Student: The target is a NIPSNAP domain-containing protein from the Terrabacteria group, possibly just one domain: MIYRMRIYTAVPENLPAFHEFFRDWLLPVQLRHGARLVGRWETEDGRVVAVWEYDSREAYEQVEAAVRADPDARRAQEHRAGLPPLFTSREEVFMQARPGN

The starting nanobody is: EVQLVESGGGVVQPGGSLRLSCAASGFTLSDYFMSWVRQAPGKGPEWVSWISGSLGIIFYADSVKGRFTISRDNSKNTLYLQMNSLRPEDTALYYCARDTSFDDGELFDYSSQGTLVTVSS

Here is the predicted structure of the unmutated complex.
């Protein structure tokens, strides 16, 4: 098991659009190809945090490849182009479970 | 500064071959998912091939599988696309891109300007 954390510094006025885009356009494609969402949160200081779970680093890369081949990924990209800016920065942190889990 | 500079495009007859190169600077290629993308006249962009960063997992679109080969030379920080058995429908602007994750809809954070490949008699 590996975990992948994503941290976005959101544009506050566009948070509803960010959450709607994720829910309706991004998540379904990823779940279809085997991505697992542990959770998604807003922080008190205006960031969006998501944690994903994969069987291995190889499984993560295979999911990403399968998503890119899905026509719905292109449709989501086209939809995104019509949205206002959703975030100003993004981060990625790969993590392993440690004692206490 | 992140830069991607591609080369190797041109005009070729059906059945011919071309090799595209994409030299990267400002980052280490093997840390990122790297893609070749093409855009035919009047069409949207199409992923042609990609290579994952840490594991080097390679994928091809069905339309090019068996004809195109992606590779990288980490010592030169350079990505390649060998295109064999070219067809008129392969005519497009080809560019390389530093791929990101799909999970936010920003698929590429950097791309090259592109090189035209024309396949015609």
């Amino acid at each position: 098991m590996i975990y992948r954390m994503r941290i976005y510094t959101a544009v506050p006025e566009n948070l509803p659009a960010f959450h709607e885009f994720f829910r309706d356009w991004l998540l379904p494609v990823q779940l279809r190809h085997g991505a697992r969402l542990v959770g998604r949160w807003e922080t008190e200081d205006g960031r969006v945090v998501a944690v994903w779970e994969y069987d291995s680093r190889e499984a993560y890369e295979q999911v990403e490849a399968a998503v890119r081949a899905d026509p719905d990924a292109r449709r989501a990209q086209e939809h995104r182009a019509g949205l206002p800016p959703l975030f100003t920065s993004r981060e990625e942190v790969f993590m392993q479970a440690r004692p206490g889990n | 500064e992140v830069q991607l500079v591609e080369s190797g495009g041109g005009v070729v007859q059906p059945g011919g071959s071309l090799r595209l190169s994409c030299a990267a600077s400002g980052f280490t290629l093997s840390d990122y998912f790297m893609s070749w993308v093409r855009q035919a006249p009047g069409k949207g962009p199409e992923w042609v091939s990609w290579i994952s960063g840490s594991l080097g997992i390679i994928f091809y679109a069905d339309s090019v599988k068996g004809r195109f080969t992606i590779s990288r030379d980490n010592s030169k920080n350079t990505l390649y696309l060998q295109m064999n058995s070219l067809r008129p429908e392969d005519t497009a602007l080809y560019y390389c891109a530093r791929d990101t994750s799909f999970d936010d809809g920003e698929l590429f954070d950097y791309s090259s300007q592109g090189t035209l490949v024309t396949v015609s008699s």

Where is the site?

Tutor: It spans target helices and neighboring strands, mixing charged and hydrophobic residues. All structures and binding outcomes here are computed, not measured, and may be mistaken. Numbering is sequential along each chain, not an antibody scheme.

Student: What happens with the binder's glycine 53 to isoleucine and aspartate 103 to arginine?

Tutor: This candidate ranks worse than the start. Asp103 forms salt bridges with target Arg4 and Arg6. Arginine pairs with target Glu64 instead but brings positive charge beside Arg4, a plausible penalty.

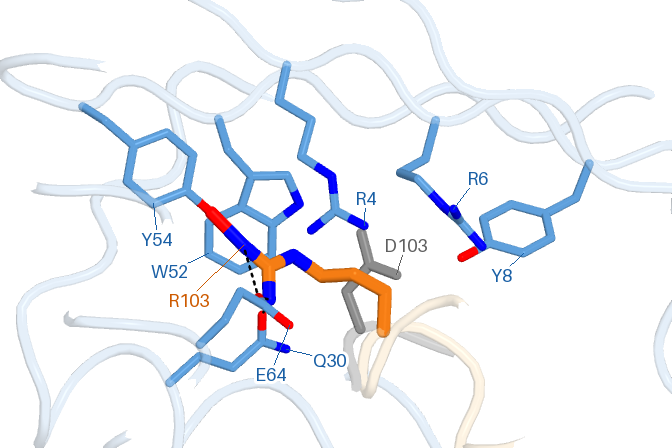
Aspartate 103 to arginine near target Arg4, Arg6 and Glu64, with old side chain gray, new orange and target blue. Dashes in these pictures mark polar contacts in a single prediction; the discussion ignores those that don't recur across predictions.

Student: And serine 54 to glutamate with glutamate 106 to methionine?

Tutor: Predicted affinity is higher, and both carry forward. Position 54 trades a hydrogen bond to target Glu61 for a salt bridge with target Arg57. That may outweigh position 106 losing its bridge to target Arg80.

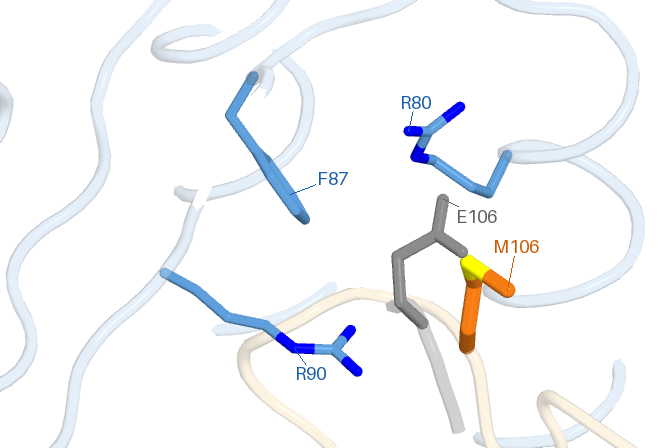
Glutamate 106 to methionine near target Arg80, Phe87 and Arg90.

Student: What about serine 52 to tyrosine, aspartate 104 to glutamate and glycine 105 to tyrosine?

Tutor: It ranks far worse than the best design so far. Glu104 keeps the salt bridges but loses the hydrogen bond to target Tyr8, while Tyr52 loses serine's bond to target Glu61. The binder shifts, perhaps to accommodate the added bulk.

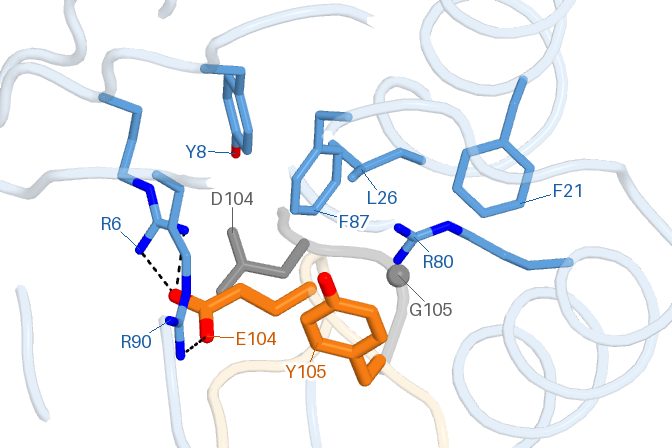
Aspartate 104 to glutamate and glycine 105 to tyrosine near target Arg6, Tyr8 and Arg90.

Student: Serine 52 to glutamate with aspartate 99 to isoleucine?

Tutor: The modelled interaction gets weaker. Ser52's hydrogen bond to target Glu61 disappears, as does Asp99's salt bridge with target Arg68. Either loss could matter.

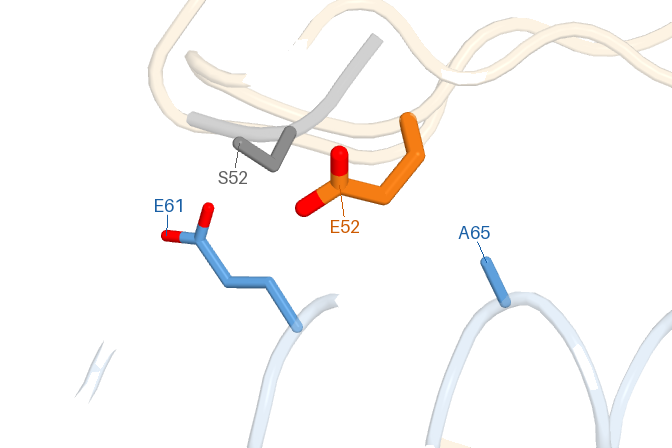
Serine 52 to glutamate near target Glu61 and Ala65.

Student: How about glutamate 54 to histidine, phenylalanine 59 to tyrosine and serine 101 to proline?

Tutor: This outperforms in silico and becomes the best design so far. His54 hydrogen-bonds to target Arg57, replacing the salt bridge, and Tyr59 settles against target Ala65. Pro101 gives up hydrogen bonds to target Arg4 and Tyr60, but may usefully stiffen its loop.

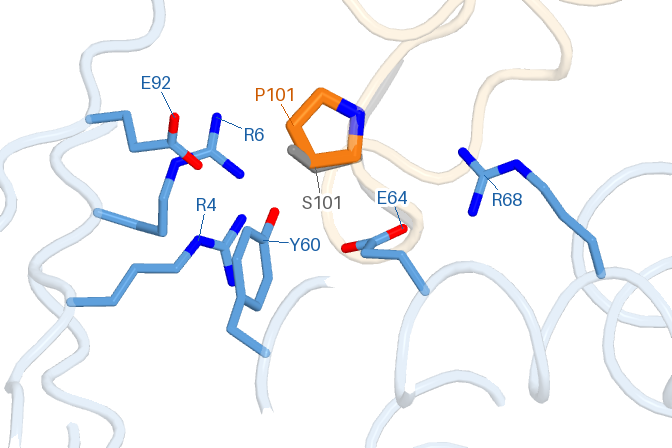
Serine 101 to proline near target Arg4, Tyr60 and Glu64.

Student: Glycine 105 to methionine and leucine 107 to asparagine?

Tutor: The ranking is about unchanged, so neither is kept. Met105 nestles among target Tyr8, Phe18, Phe21 and Leu26. That gain may be offset as Asn107 loosens contact with target Gln77 and binder Asp104 loses its Tyr8 hydrogen bond.

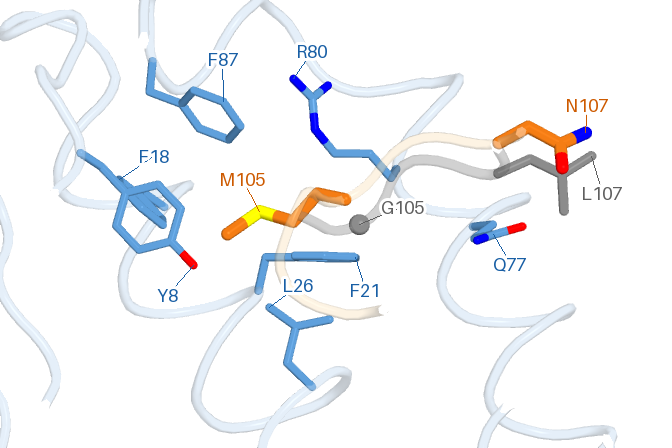
Glycine 105 to methionine and leucine 107 to asparagine near target Phe18, Phe21 and Gln77.

Student: What follows from leucine 55 to threonine, proline 101 to serine and methionine 106 to glutamate?

Tutor: Predicted affinity is lower. Ser101 hydrogen-bonds to target Arg4 and Arg6, and Glu106 pairs with target Arg80. These additions may not repay losing proline's rigidity and Leu55's contact with target Arg57.

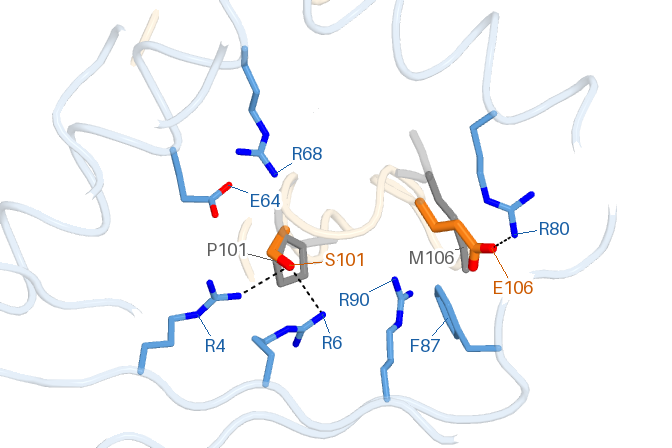
Proline 101 to serine and methionine 106 to glutamate near target Arg4, Arg6 and Arg80.

Student: And tyrosine 59 to phenylalanine, proline 101 to serine and leucine 107 to phenylalanine?

Tutor: This candidate ranks far worse. Position 59 moves from target Ala65 to Ala69, position 107 moves from target Gln77 to Arg80, and Ser101 adds hydrogen bonds. The contacts don't explain so large a drop.

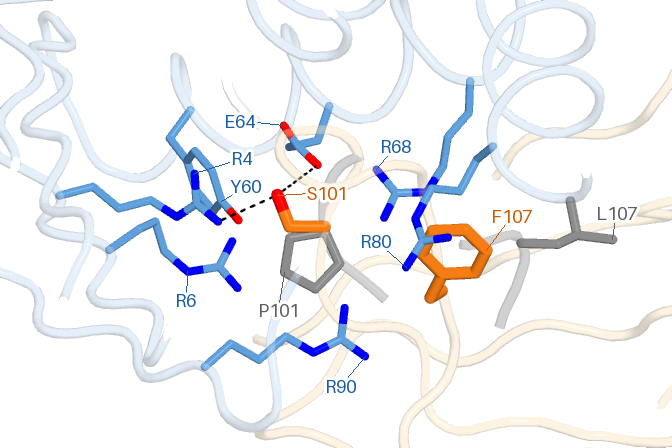
Proline 101 to serine and leucine 107 to phenylalanine near target Arg4, Glu64 and Arg80.

Student: Histidine 54 to isoleucine with proline 101 to serine?

Tutor: By the model, it is much less likely to bind. Ile54 lies against target Arg57, but its side chain cannot replace histidine's hydrogen bond. Ser101 bonds to target Arg4, yet again accompanies a decline, suggesting proline suits this loop.

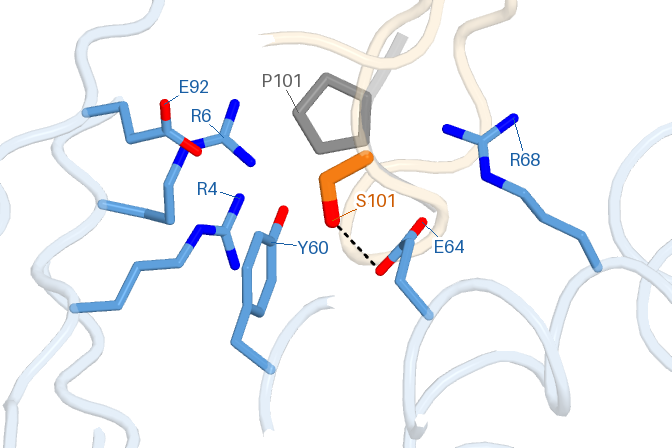
Proline 101 to serine near target Arg4, Arg6 and Tyr60.

Student: What about tyrosine 59 to phenylalanine, glycine 105 to proline and methionine 106 to glutamate?

Tutor: It underperforms in silico. Pro105 meets target Arg80 and Phe87, but Glu106 finds no stable partner, losing Met106's backbone hydrogen bond with target Gln77. Binder Asp104 also releases target Tyr8, possibly because the loop changes shape.

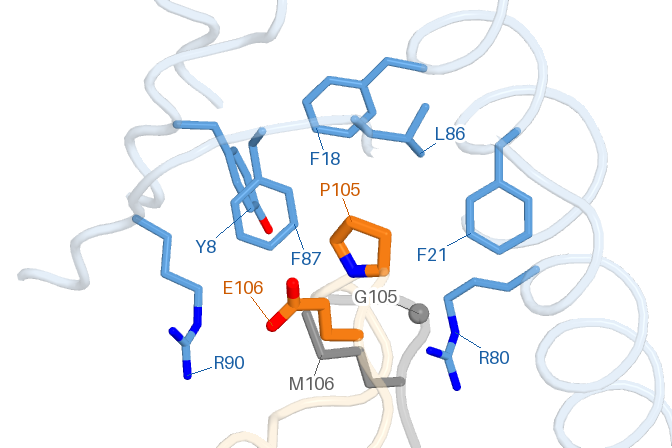
Glycine 105 to proline and methionine 106 to glutamate near target Tyr8, Arg80 and Phe87.

Student: Glycine 53 to serine and leucine 107 to isoleucine?

Tutor: The modelled interaction gets stronger, and both are kept. Ser53 hydrogen-bonds to target Glu61, where glycine has no lasting contact. Ile107 leaves target Gln77 and only grazes the surface, so serine offers the simpler explanation, though neither substitution is isolated.

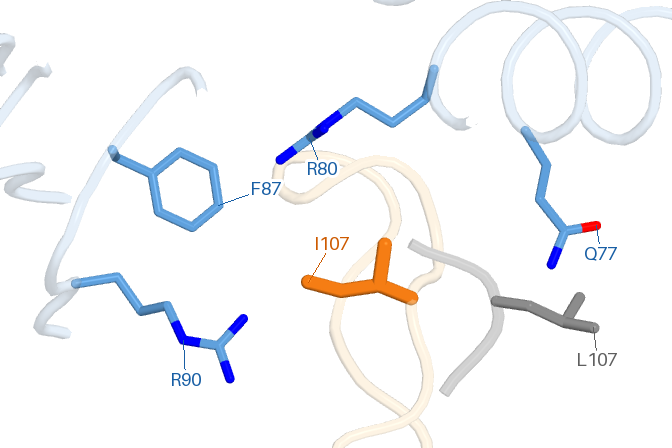
Leucine 107 to isoleucine near target Gln77, Arg80 and Phe87.

Student: How do glycine 56 to histidine, proline 101 to lysine and phenylalanine 102 to asparagine fare?

Tutor: They rank far worse, and the binder cannot be placed reliably, so its new contacts are unknown. Phe102 otherwise sits among target Leu26, Val29, Val67 and Ala73, a hydrophobic pocket that probably suits polar asparagine poorly.

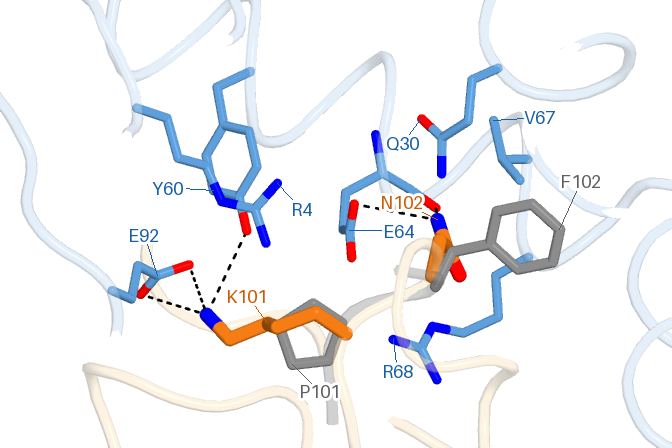
Phenylalanine 102 to asparagine and proline 101 to lysine near target Arg4, Gln30 and Val67.

Student: Isoleucine 57 to threonine with aspartate 99 to glutamate?

Tutor: Predicted affinity is much lower. Thr57 exchanges packing against target Glu61 and Gln62 for a hydrogen bond to Glu61, while binder Ser53 loses its own. Glu99 still pairs with target Arg68, though its extra length might disturb the fit.

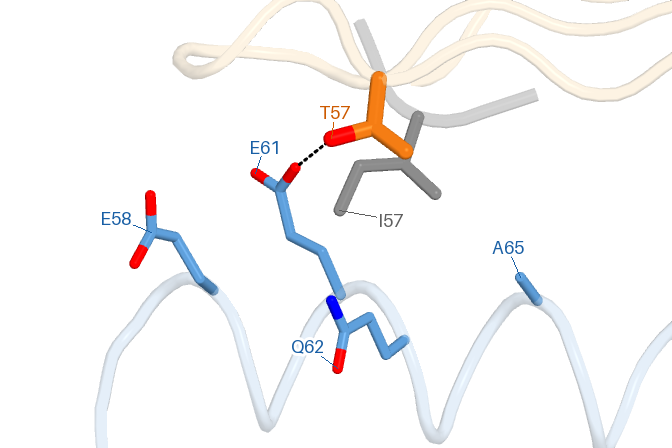
Isoleucine 57 to threonine near target Glu61 and Gln62.

Student: And serine 52 to histidine, methionine 106 to glutamate and isoleucine 107 to glutamate?

Tutor: The modelled interaction gets far weaker. His52 lacks serine's hydrogen bond to target Glu61. Glu106 bridges to target Arg80 but abandons methionine's contacts with target Arg68 and Ala73. Glu107 reaching target Gln77 apparently doesn't compensate.

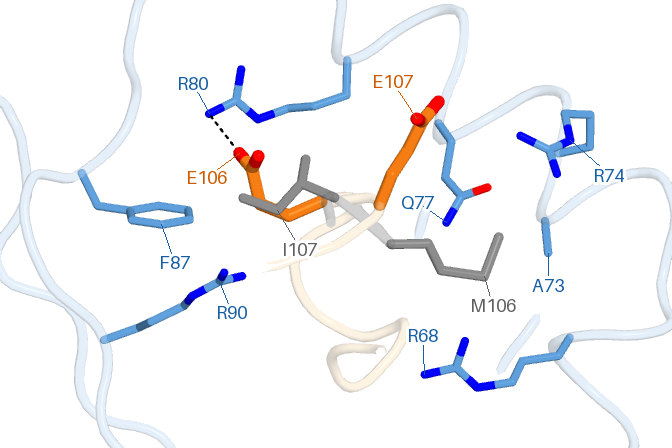
Methionine 106 to glutamate and isoleucine 107 to glutamate near target Arg68, Gln77 and Arg80.

Student: Tryptophan 50 to tyrosine with aspartate 104 to tyrosine?

Tutor: This underperforms greatly in silico. Tyr104 enters the target's aromatic patch, sacrificing salt bridges with target Arg6 and Arg90. Tyr50 gains hydrogen bonds to the target backbone but loses contact with target Glu64. The missing charge pairs are a likely cost.

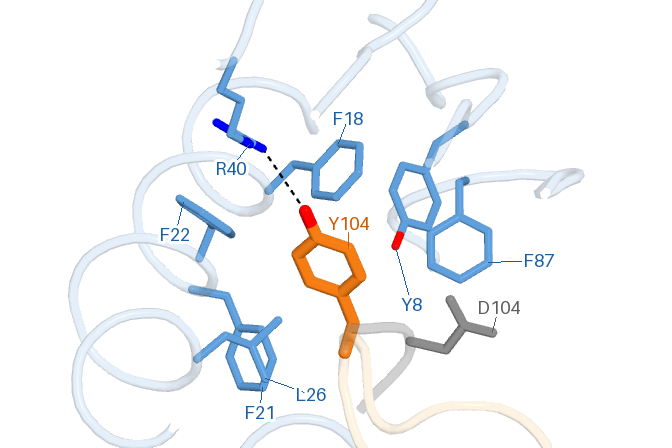
Aspartate 104 to tyrosine near target Tyr8, Phe18, Phe21 and Phe22.

Student: What about phenylalanine 33 to isoleucine, leucine 55 to tryptophan and proline 101 to alanine?

Tutor: It ranks far worse. Ile33 loses phenylalanine's contact with target Tyr60, Trp55 touches the same residues as leucine, and Ala101, like proline, makes little contact. Binder Arg98 also approaches target Arg90, so repulsion may add to lost packing.

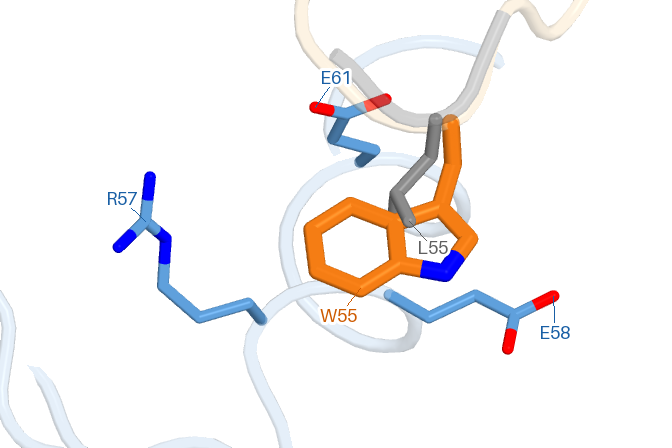
Leucine 55 to tryptophan near target Arg57, Glu58 and Glu61.

Student: Which candidate leads overall?

Tutor: The one carrying Ser53, His54, Tyr59, Pro101, Met106 and Ile107. It ranks far better than the start, with a confidently predicted interface: EVQLVESGGGVVQPGGSLRLSCAASGFTLSDYFMSWVRQAPGKGPEWVSWISSHLGIIYYADSVKGRFTISRDNSKNTLYLQMNSLRPEDTALYYCARDTPFDDGMIFDYSSQGTLVTVSS

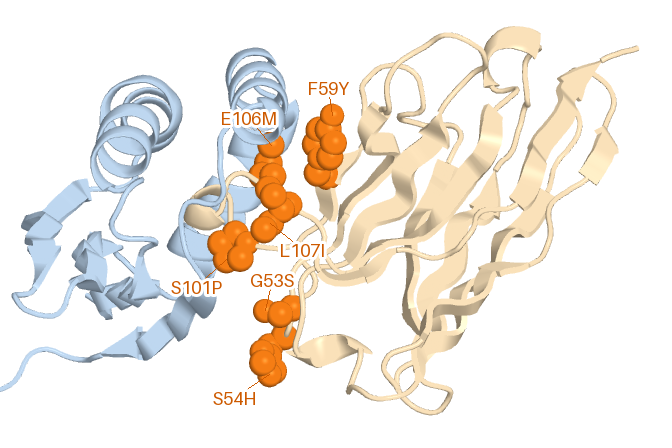
The final complex, with target pale blue, binder pale orange and side chains differing from the start as orange spheres.

Student: What does this target want from a binder?

Tutor: The predictions favor Phe102 in the hydrophobic pocket, flanked by aspartates: Asp99 facing target Arg68, Asp103 facing target Arg4, and Asp104 facing target Arg6 and Arg90. They also favor small hydrogen-bond donors at 52 and 53 beside target Glu61, probably proline at 101, and aromatic or hydrophobic side chains at 33, 50, 55, 57, 59 and 106 against the helices.

They disfavor replacing those aspartates, enlarging Ser52, or trading hydrophobic packing for extra polar contacts. Because substitutions always come in groups, each single-position preference remains an inference.